Q: What are the target and the starting design, and how do they sit together?

A: The target is bS16, a small ribosomal subunit protein from Gammaproteobacteria: MVTIRLSRGGSKKNPFYQIVVADIRSKRDGRYIERLGFYNPTAKGGEIPLRIDRERADYWISQGAQPTDRAKQLLKQAASEAVAA

The binder is an antibody Fv with heavy (HC) and light (LC) chains, each numbered sequentially: VH: EVQLQESGPSLVKPSQTLSLTCSVTGDSVAYGEWSWIRKFPGNKLEYMGYINYDGYTWYHPSLKSRISITRDTSKNQYYLQLNSVTTEDTATYYCARGKLDYWGQGTSVTVSS VL: DIVLTQSPATLSVTPGDSVSLSCRASQSVFPLLHWYQQKSHESPRLLIKYASTLASGIPSRFSGSGSGTDFTLSINSVETEDFGMYFCQQDLGGRATFGGGTKLEIK

This is the structural model for those sequences.
Amino acid sequence: MVTIRLSRGGSKKNPFYQIVVADIRSKRDGRYIERLGFYNPTAKGGEIPLRIDRERADYWISQGAQPTDRAKQLLKQAASEAVAA
Amino acid sequence: EVQLQESGPSLVKPSQTLSLTCSVTGDSVAYGEWSWIRKFPGNKLEYMGYINYDGYTWYHPSLKSRISITRDTSKNQYYLQLNSVTTEDTATYYCARGKLDYWGQGTSVTVSS
Amino acid sequence: DIVLTQSPATLSVTPGDSVSLSCRASQSVFPLLHWYQQKSHESPRLLIKYASTLASGIPSRFSGSGSGTDFTLSINSVETEDFGMYFCQQDLGGRATFGGGTKLEIK
Repeated sequence: MVTIRLSRGGSKKNPFYQIVVADIRSKRDGRYIERLGFYNPTAKGGEIPLRIDRERADYWISQGAQPTDRAKQLLKQAASEAVAA
Repeated sequence: EVQLQESGPSLVKPSQTLSLTCSVTGDSVAYGEWSWIRKFPGNKLEYMGYINYDGYTWYHPSLKSRISITRDTSKNQYYLQLNSVTTEDTATYYCARGKLDYWGQGTSVTVSS
Repeated sequence: DIVLTQSPATLSVTPGDSVSLSCRASQSVFPLLHWYQQKSHESPRLLIKYASTLASGIPSRFSGSGSGTDFTLSINSVETEDFGMYFCQQDLGGRATFGGGTKLEIK
């Protein structure tokens, strides 16, 4: 069982999330199969708030990976922003 | 185009610190992962470690007591320091983007008295 | 560390031959296995990503296959520019390792 989820990084004041593929049976942060990108909820100015490797995400989903609700939202957001270029 | 270029000394004496710079254009070192790899005489490649988007580093266990990877996002550069070098650290050093899809040209470093 | 064992160490061929290079992993890394070519005095060049996907700009005579721990790079009809070193690389969990390489040389 494989999931796409956020993994917390950064600091308490400036959280930063990795978007990772991991075994759903692994409940430990830091254990993952592949990193897909990042999400910076406090991005300002010219900082990039979201980057996802869409081809790798699509591959894992095609293999049955289940994104969490947060990951689904970010995947949808990244699709819209990629079209805008 | 993403381009990486290593710079630094070509000769370092034993027991000194090797310091290399990777200059990046076409992408930002503030995002993603940025790696150092070296190739020994005899064509053996060793992945040395990386620095990621939040400044977290991972180092190969064989190097963890001697290696430091840092970055300067304002210059769009990241750096390798390898302390207490010996002749066994003689190699060509490469910087590369995290998925290892773009590599620098490599810089040859000799450790010799 | 995940150990990647490449064989043979050296492969001598005539241009036009078809060849296969082997990479065996000490544990399953599928599909996170990638192939690189390195010619003399050049940087490594990504050939195949994720076991079987051809990287951008790579000729179709290159292909990759494999599952679990056993992976193969195939070159259909070797050309003179193909001689050099070939490395496999895995990056399961972001902790890359490389195989020892196969030297492809002219017979």

All structures here are computed, as is every verdict on whether binding rises, falls or holds. The HC loops lie against target strand residues including Phe16, Gln18, Arg35 and Phe38, with salt bridges from HC Asp27 to target Arg51 and HC Glu33 to target Arg35. The LC covers target Tyr32 to Glu34 and helix residues Arg56 and Tyr59. Each trial mutates the incumbent, the best design so far.

Q: Is LC glycine 93 to lysine likely to gain or lose affinity?

A: Likely to lose a great deal. This CDR-L3 glycine hydrogen-bonds through its backbone to target Tyr32 and Ile33, and with lysine no reliable complex emerges. So close an approach may leave no room for a side chain.

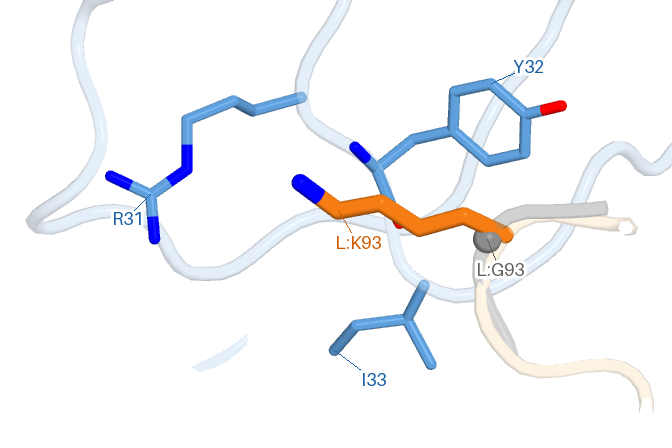
LC glycine 93 to lysine, laid onto the earlier pose by target Arg31, Tyr32 and Ile33, with the old residue gray, the new orange and the target blue. Here and below, any dashes link polar atoms that lie close in one sampled model; the text follows the consensus of the predictions, so the two can differ.

Q: How does HC tyrosine 56 to aspartate affect the favourability of binding?

A: It goes up in the prediction, making this the incumbent. Neither residue at this CDR-H2 position holds a steady contact, though nearby HC Asp54 gains packing against target Gly10. The contacts leave the improvement largely unexplained.

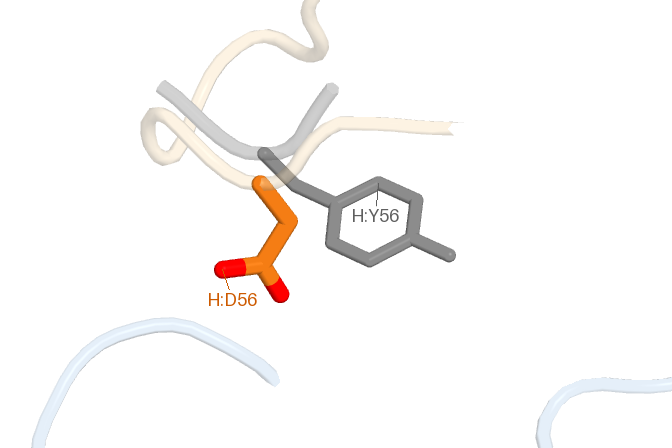
HC tyrosine 56 to aspartate, with no target residue near enough to draw.

Q: Is HC tyrosine 50 to methionine, with LC leucine 32 to lysine, expected to increase affinity?

A: No; a large decrease is expected, and the placement becomes uncertain. HC Tyr50 in CDR-H2 only grazes target Tyr32 and Arg35, while LC Leu32 in CDR-L1 rests on target Ile33 and Glu34. A charge beside isoleucine could be costly, but either mutation may be responsible.

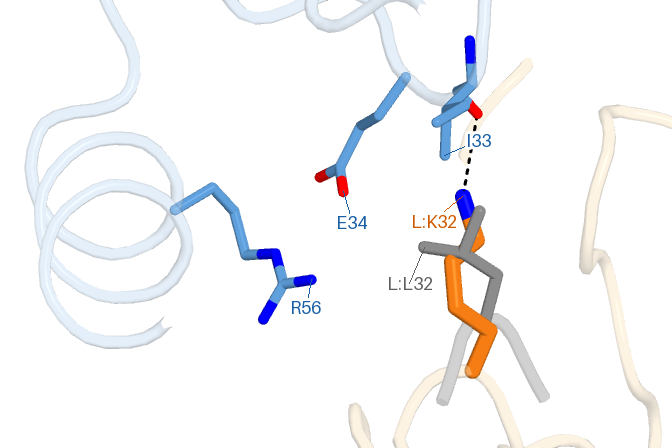
LC leucine 32 to lysine near target Ile33, Glu34 and Arg56.

Q: Sort LC arginine 95 to aspartate: stronger binder, weaker binder or no change?

A: A much weaker binder is predicted, with no dependable pose. This CDR-L3 arginine has no steady target contact in the incumbent, so the contacts offer no explanation. It might support the loop's shape.

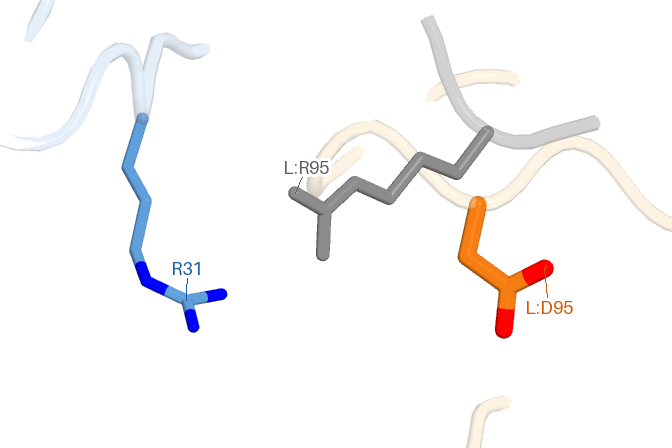
LC arginine 95 to aspartate, laid onto the earlier pose near target Arg31.

Q: Is LC glycine 94 to asparagine a gain or a loss?

A: Seemingly a wash in the model, so the incumbent stays. In CDR-L3, asparagine packs against target Tyr32, which glycine only brushes. However, HC Tyr53 loses its packing and a hydrogen bond with target Gln18, and HC Asp54 its packing on target Gly10, perhaps cancelling any benefit.

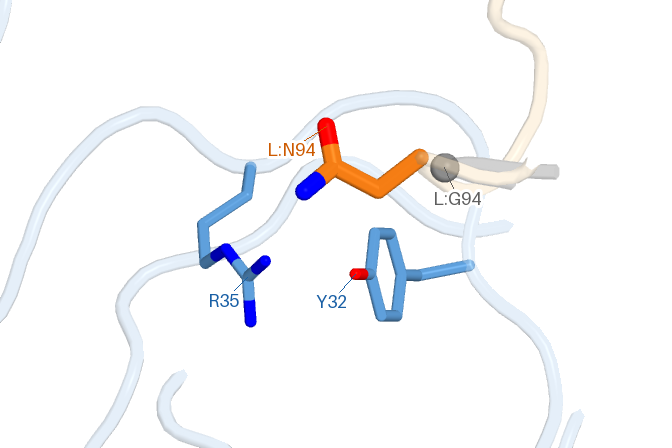
LC glycine 94 to asparagine near target Tyr32 and Arg35.

Q: Assess HC aspartate 54 to phenylalanine together with LC leucine 32 to lysine.

A: Likely to lose affinity heavily, with no trustworthy pose. HC Asp54 in CDR-H2 hydrogen-bonds to the target Gly10 backbone and packs against Gly10 and Phe16. Phenylalanine's side chain cannot make that bond, but the LC mutation also removes leucine from target Ile33 and Glu34, so the cause is unresolved.

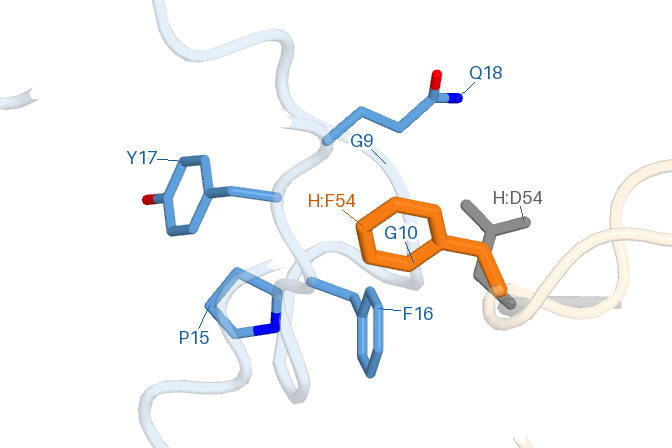
HC aspartate 54 to phenylalanine, laid onto the earlier pose near target Gly10, Phe16 and Gln18.

Q: What does LC leucine 32 to valine do to the favourability of binding?

A: It drops sharply in the prediction, and the pose is in doubt. Valine is hydrophobic too, but shorter and branched nearer the backbone. Since both lysine variants also fare badly, leucine's particular fit against target Ile33 and Glu34 probably matters.

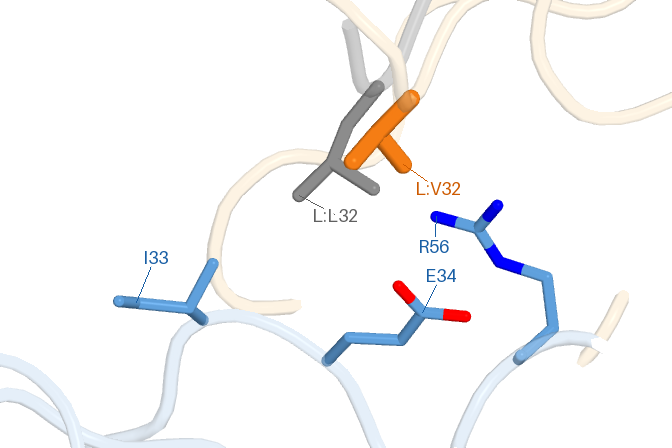
LC leucine 32 to valine near target Ile33, Glu34 and Arg56.

Q: Should HC asparagine 52 to serine, with LC glycine 94 to alanine, increase affinity?

A: No; a decrease is expected. In CDR-H2, serine keeps asparagine's light touch on target Arg35 but loses target Gln18. Alanine packs against target Tyr32, yet LC Phe30 leaves target Ile33 and Trp60, and HC Asp54 stops packing on target Gly10. Those losses may outweigh the gain, though neither mutation can be singled out.

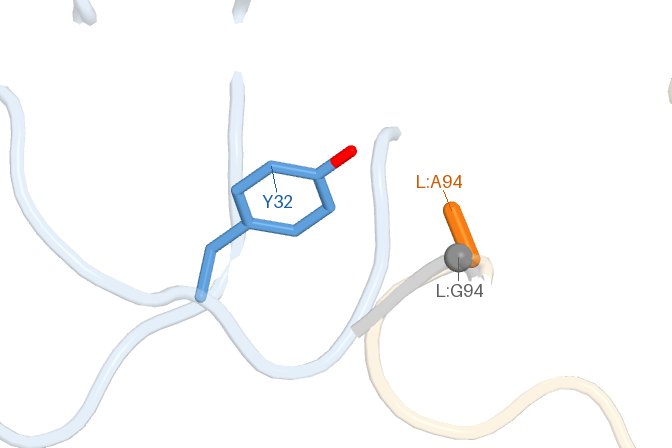
LC glycine 94 to alanine beside target Tyr32.

Q: Which bin takes LC aspartate 91 to glutamate plus LC leucine 92 to phenylalanine?

A: Predicted weaker binder, by a wide margin, with no settled pose. In CDR-L3, Asp91 skims target Ile33 and Leu92 packs against it. Both replacements are larger, so crowding is plausible.

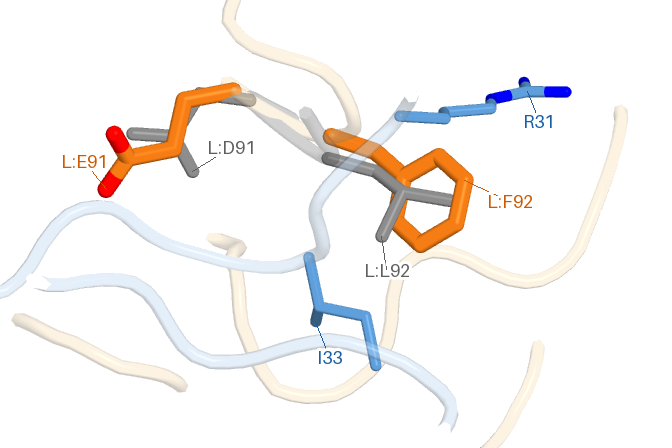
LC aspartate 91 to glutamate and leucine 92 to phenylalanine near target Arg31 and Ile33.

Q: Gain or loss for HC tyrosine 53 to phenylalanine with LC glycine 94 to isoleucine?

A: Seemingly a large loss, as the model finds no convincing complex. HC Tyr53 in CDR-H2 lies against target Phe16, Tyr17, Gln18 and Phe38 and hydrogen-bonds to Gln18. Phenylalanine lacks its hydroxyl, while isoleucine puts a branched side chain near target Tyr32. Either could be the cause.

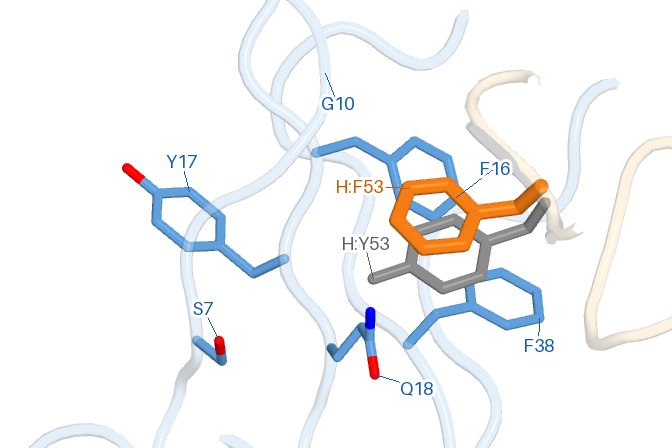
HC tyrosine 53 to phenylalanine, laid onto the earlier pose near target Phe16, Tyr17, Gln18 and Phe38.

Q: Assess HC aspartate 27 to leucine together with HC tyrosine 50 to aspartate.

A: Likely to lose much affinity, and the placement is unreliable. Leucine cannot keep the CDR-H1 salt bridge to target Arg51, and aspartate removes the ring near target Tyr32 and Arg35. Both variants lacking HC Tyr50 fare poorly, but each carries another mutation.

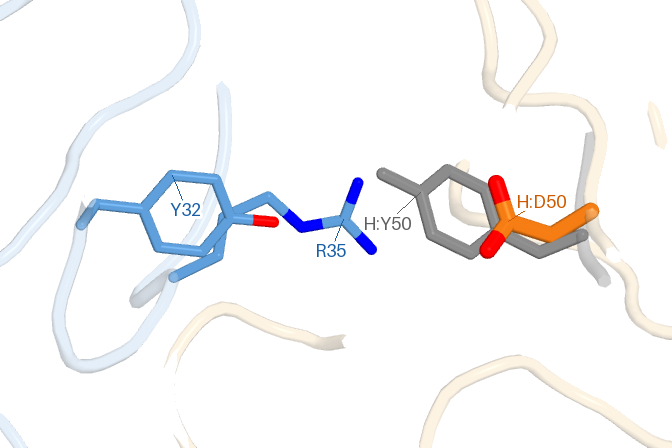
HC tyrosine 50 to aspartate near target Tyr32 and Arg35.

Q: How is binding affected by HC asparagine 52 to tyrosine with LC alanine 55 to glutamate?

A: It is predicted to be essentially unaffected, so neither is kept. The larger tyrosine packs against target Phe16, Gln18 and Arg35 and hydrogen-bonds to the Gly37 backbone. HC Tyr53 gains a bond to target Asn40 but gives up packing and a bond with Gln18, and HC Glu33 loses packing on target Arg35, suggesting an even trade. LC position 55, in CDR-L2, has no steady contact either way.

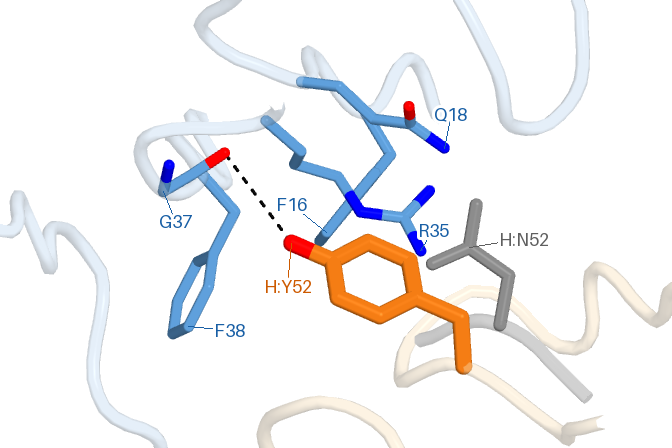
HC asparagine 52 to tyrosine among target Phe16, Gln18, Arg35, Gly37 and Phe38.

Q: Is HC alanine 30 to arginine, with HC glycine 32 to serine, expected to increase affinity?

A: Yes, an increase is expected, and both join the incumbent. In CDR-H1, arginine forms a salt bridge with target Glu47 where alanine had no steady contact. Position 32 shifts from grazing target Phe38 to grazing Arg51, which gains a hydrogen bond from the HC Tyr31 backbone. HC Tyr53 loses a bond to target Gln18, and HC Asp54 lets go of target Gly10. The charge pair is an attractive explanation, but is not isolated.

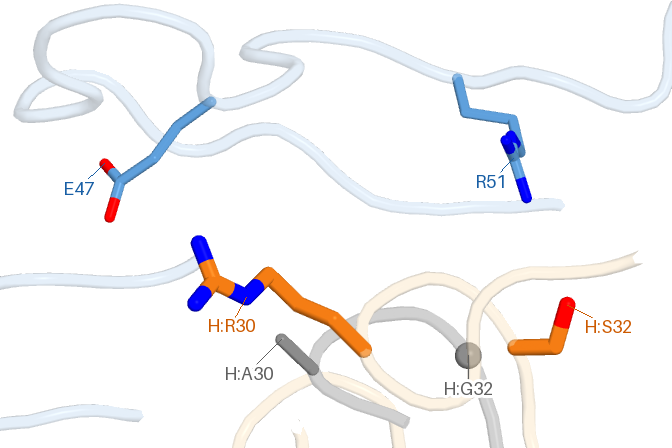
HC alanine 30 to arginine and glycine 32 to serine near target Glu47 and Arg51.

Q: Sort HC asparagine 52 to tyrosine with LC proline 31 to serine.

A: Predicted stronger binder, and the new incumbent. Tyrosine again covers target Phe16, Gln18 and Arg35, and HC Tyr53 bonds to target Asn40, while the HC Tyr31 bond to target Arg51 goes. In CDR-L1, serine only brushes target Tyr59, where proline packed. Because the earlier Tyr52 variant merely holds level, the gain may depend on the serine or the altered CDR-H1.

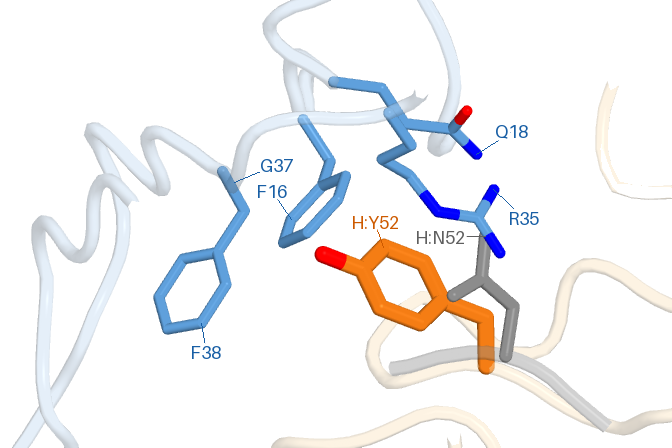
HC asparagine 52 to tyrosine near target Phe16, Gln18, Arg35, Gly37 and Phe38.

Q: Is HC tyrosine 31 to phenylalanine, with LC phenylalanine 30 to serine, a gain or a loss?

A: Seemingly a large loss, as modelled. In CDR-H1, phenylalanine still packs against target Glu47 and Ile48, but loses Phe38 and the hydrogen bond to the Ile48 backbone. In CDR-L1, serine barely reaches target Trp60, where the ring covered Ile33 and Trp60. HC Ser32 gains a bond to target Arg51, while HC Glu33 loses packing on target Arg35. Both mutations shed contacts, so both may contribute.

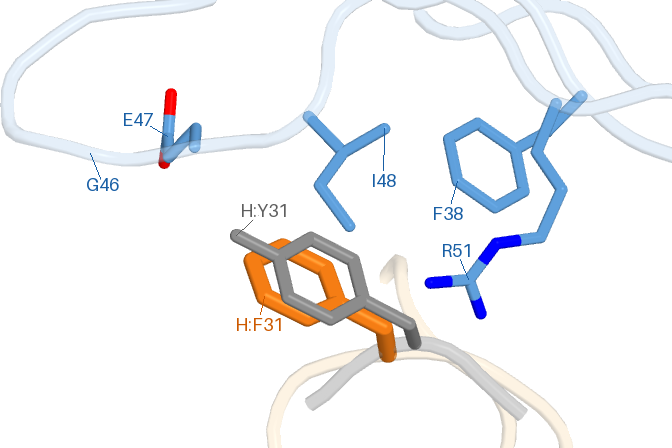
HC tyrosine 31 to phenylalanine near target Phe38, Glu47, Ile48 and Arg51.

Q: Assess LC tyrosine 50 to glutamate together with LC leucine 92 to isoleucine.

A: Predicted affinity probably holds, and the incumbent stays. In CDR-L2, glutamate packs against target Arg56 as tyrosine does, but sits near the like charge of target Glu34, which may offset any attraction. Isoleucine preserves the hydrophobic contact with target Ile33.

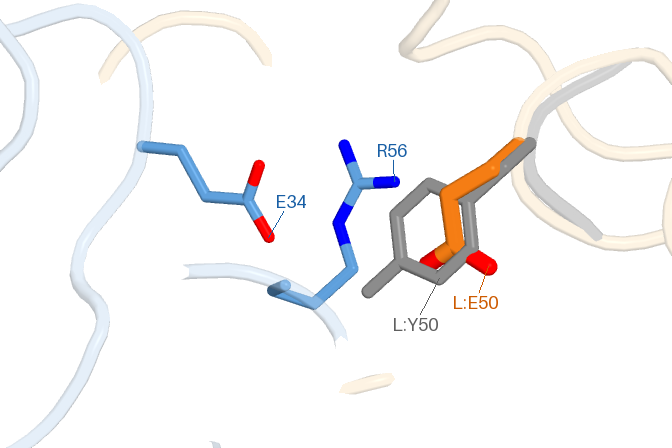
LC tyrosine 50 to glutamate near target Glu34 and Arg56.

Q: How does LC glycine 94 to phenylalanine affect the favourability of binding?

A: It is about unchanged in the prediction, so glycine stays. The ring only skims target Tyr32 and Arg35. As with asparagine, the added bulk seems to fit without helping.

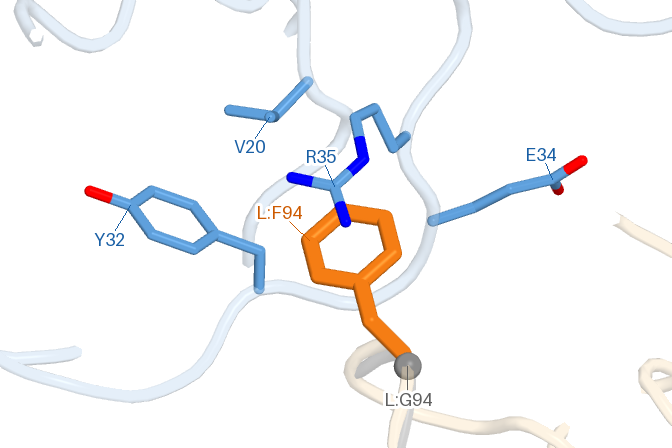
LC glycine 94 to phenylalanine near target Val20, Tyr32, Glu34 and Arg35.

Q: Which design is best overall?

A: The incumbent with HC Arg30, Ser32, Tyr52 and Asp56 and LC Ser31: VH: EVQLQESGPSLVKPSQTLSLTCSVTGDSVRYSEWSWIRKFPGNKLEYMGYIYYDGDTWYHPSLKSRISITRDTSKNQYYLQLNSVTTEDTATYYCARGKLDYWGQGTSVTVSS VL: DIVLTQSPATLSVTPGDSVSLSCRASQSVFSLLHWYQQKSHESPRLLIKYASTLASGIPSRFSGSGSGTDFTLSINSVETEDFGMYFCQQDLGGRATFGGGTKLEIK

It is predicted to bind far better than the start, with a confidently modelled interface. Here HC Asp56 forms a salt bridge with target Arg35, and HC Lys99 in CDR-H3 forms one with target Glu34.

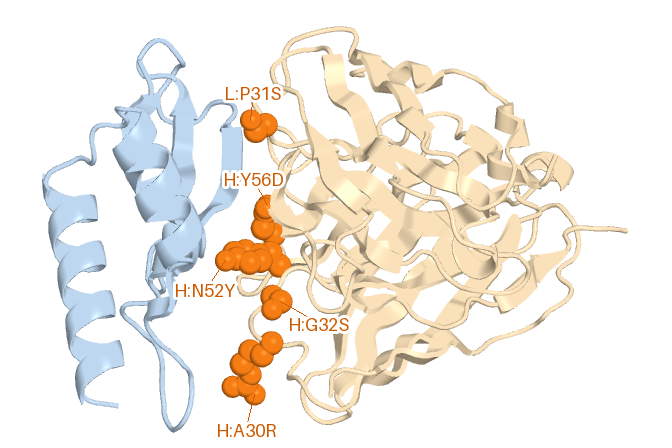
The whole final complex, target pale blue and binder pale orange, with side chains that differ from the start as orange spheres.

Q: What does this target want from a binder?

A: The predictions favor tyrosines at HC 31, 52 and 53, covering target Phe16, Gln18, Phe38 and Ile48, with hydrogen bonds to Ile48 and Asn40. Around them they favor complementary charges: HC Arg30 for target Glu47, HC Glu33 and Asp56 for target Arg35, and HC Lys99 for target Glu34. Target Ile33 suits a hydrophobic cluster of LC Phe30, Leu32 and leucine or isoleucine at 92, with LC Gly93 allowing backbone pairing.

The clearest things to avoid, by prediction, are lysine at LC 93, valine at LC 32 and aspartate at LC 95. Removing the hydroxyl of HC Tyr31 or Tyr53, replacing HC Tyr50, or enlarging LC 91 and 92 also looks risky, though that evidence comes only from paired mutations.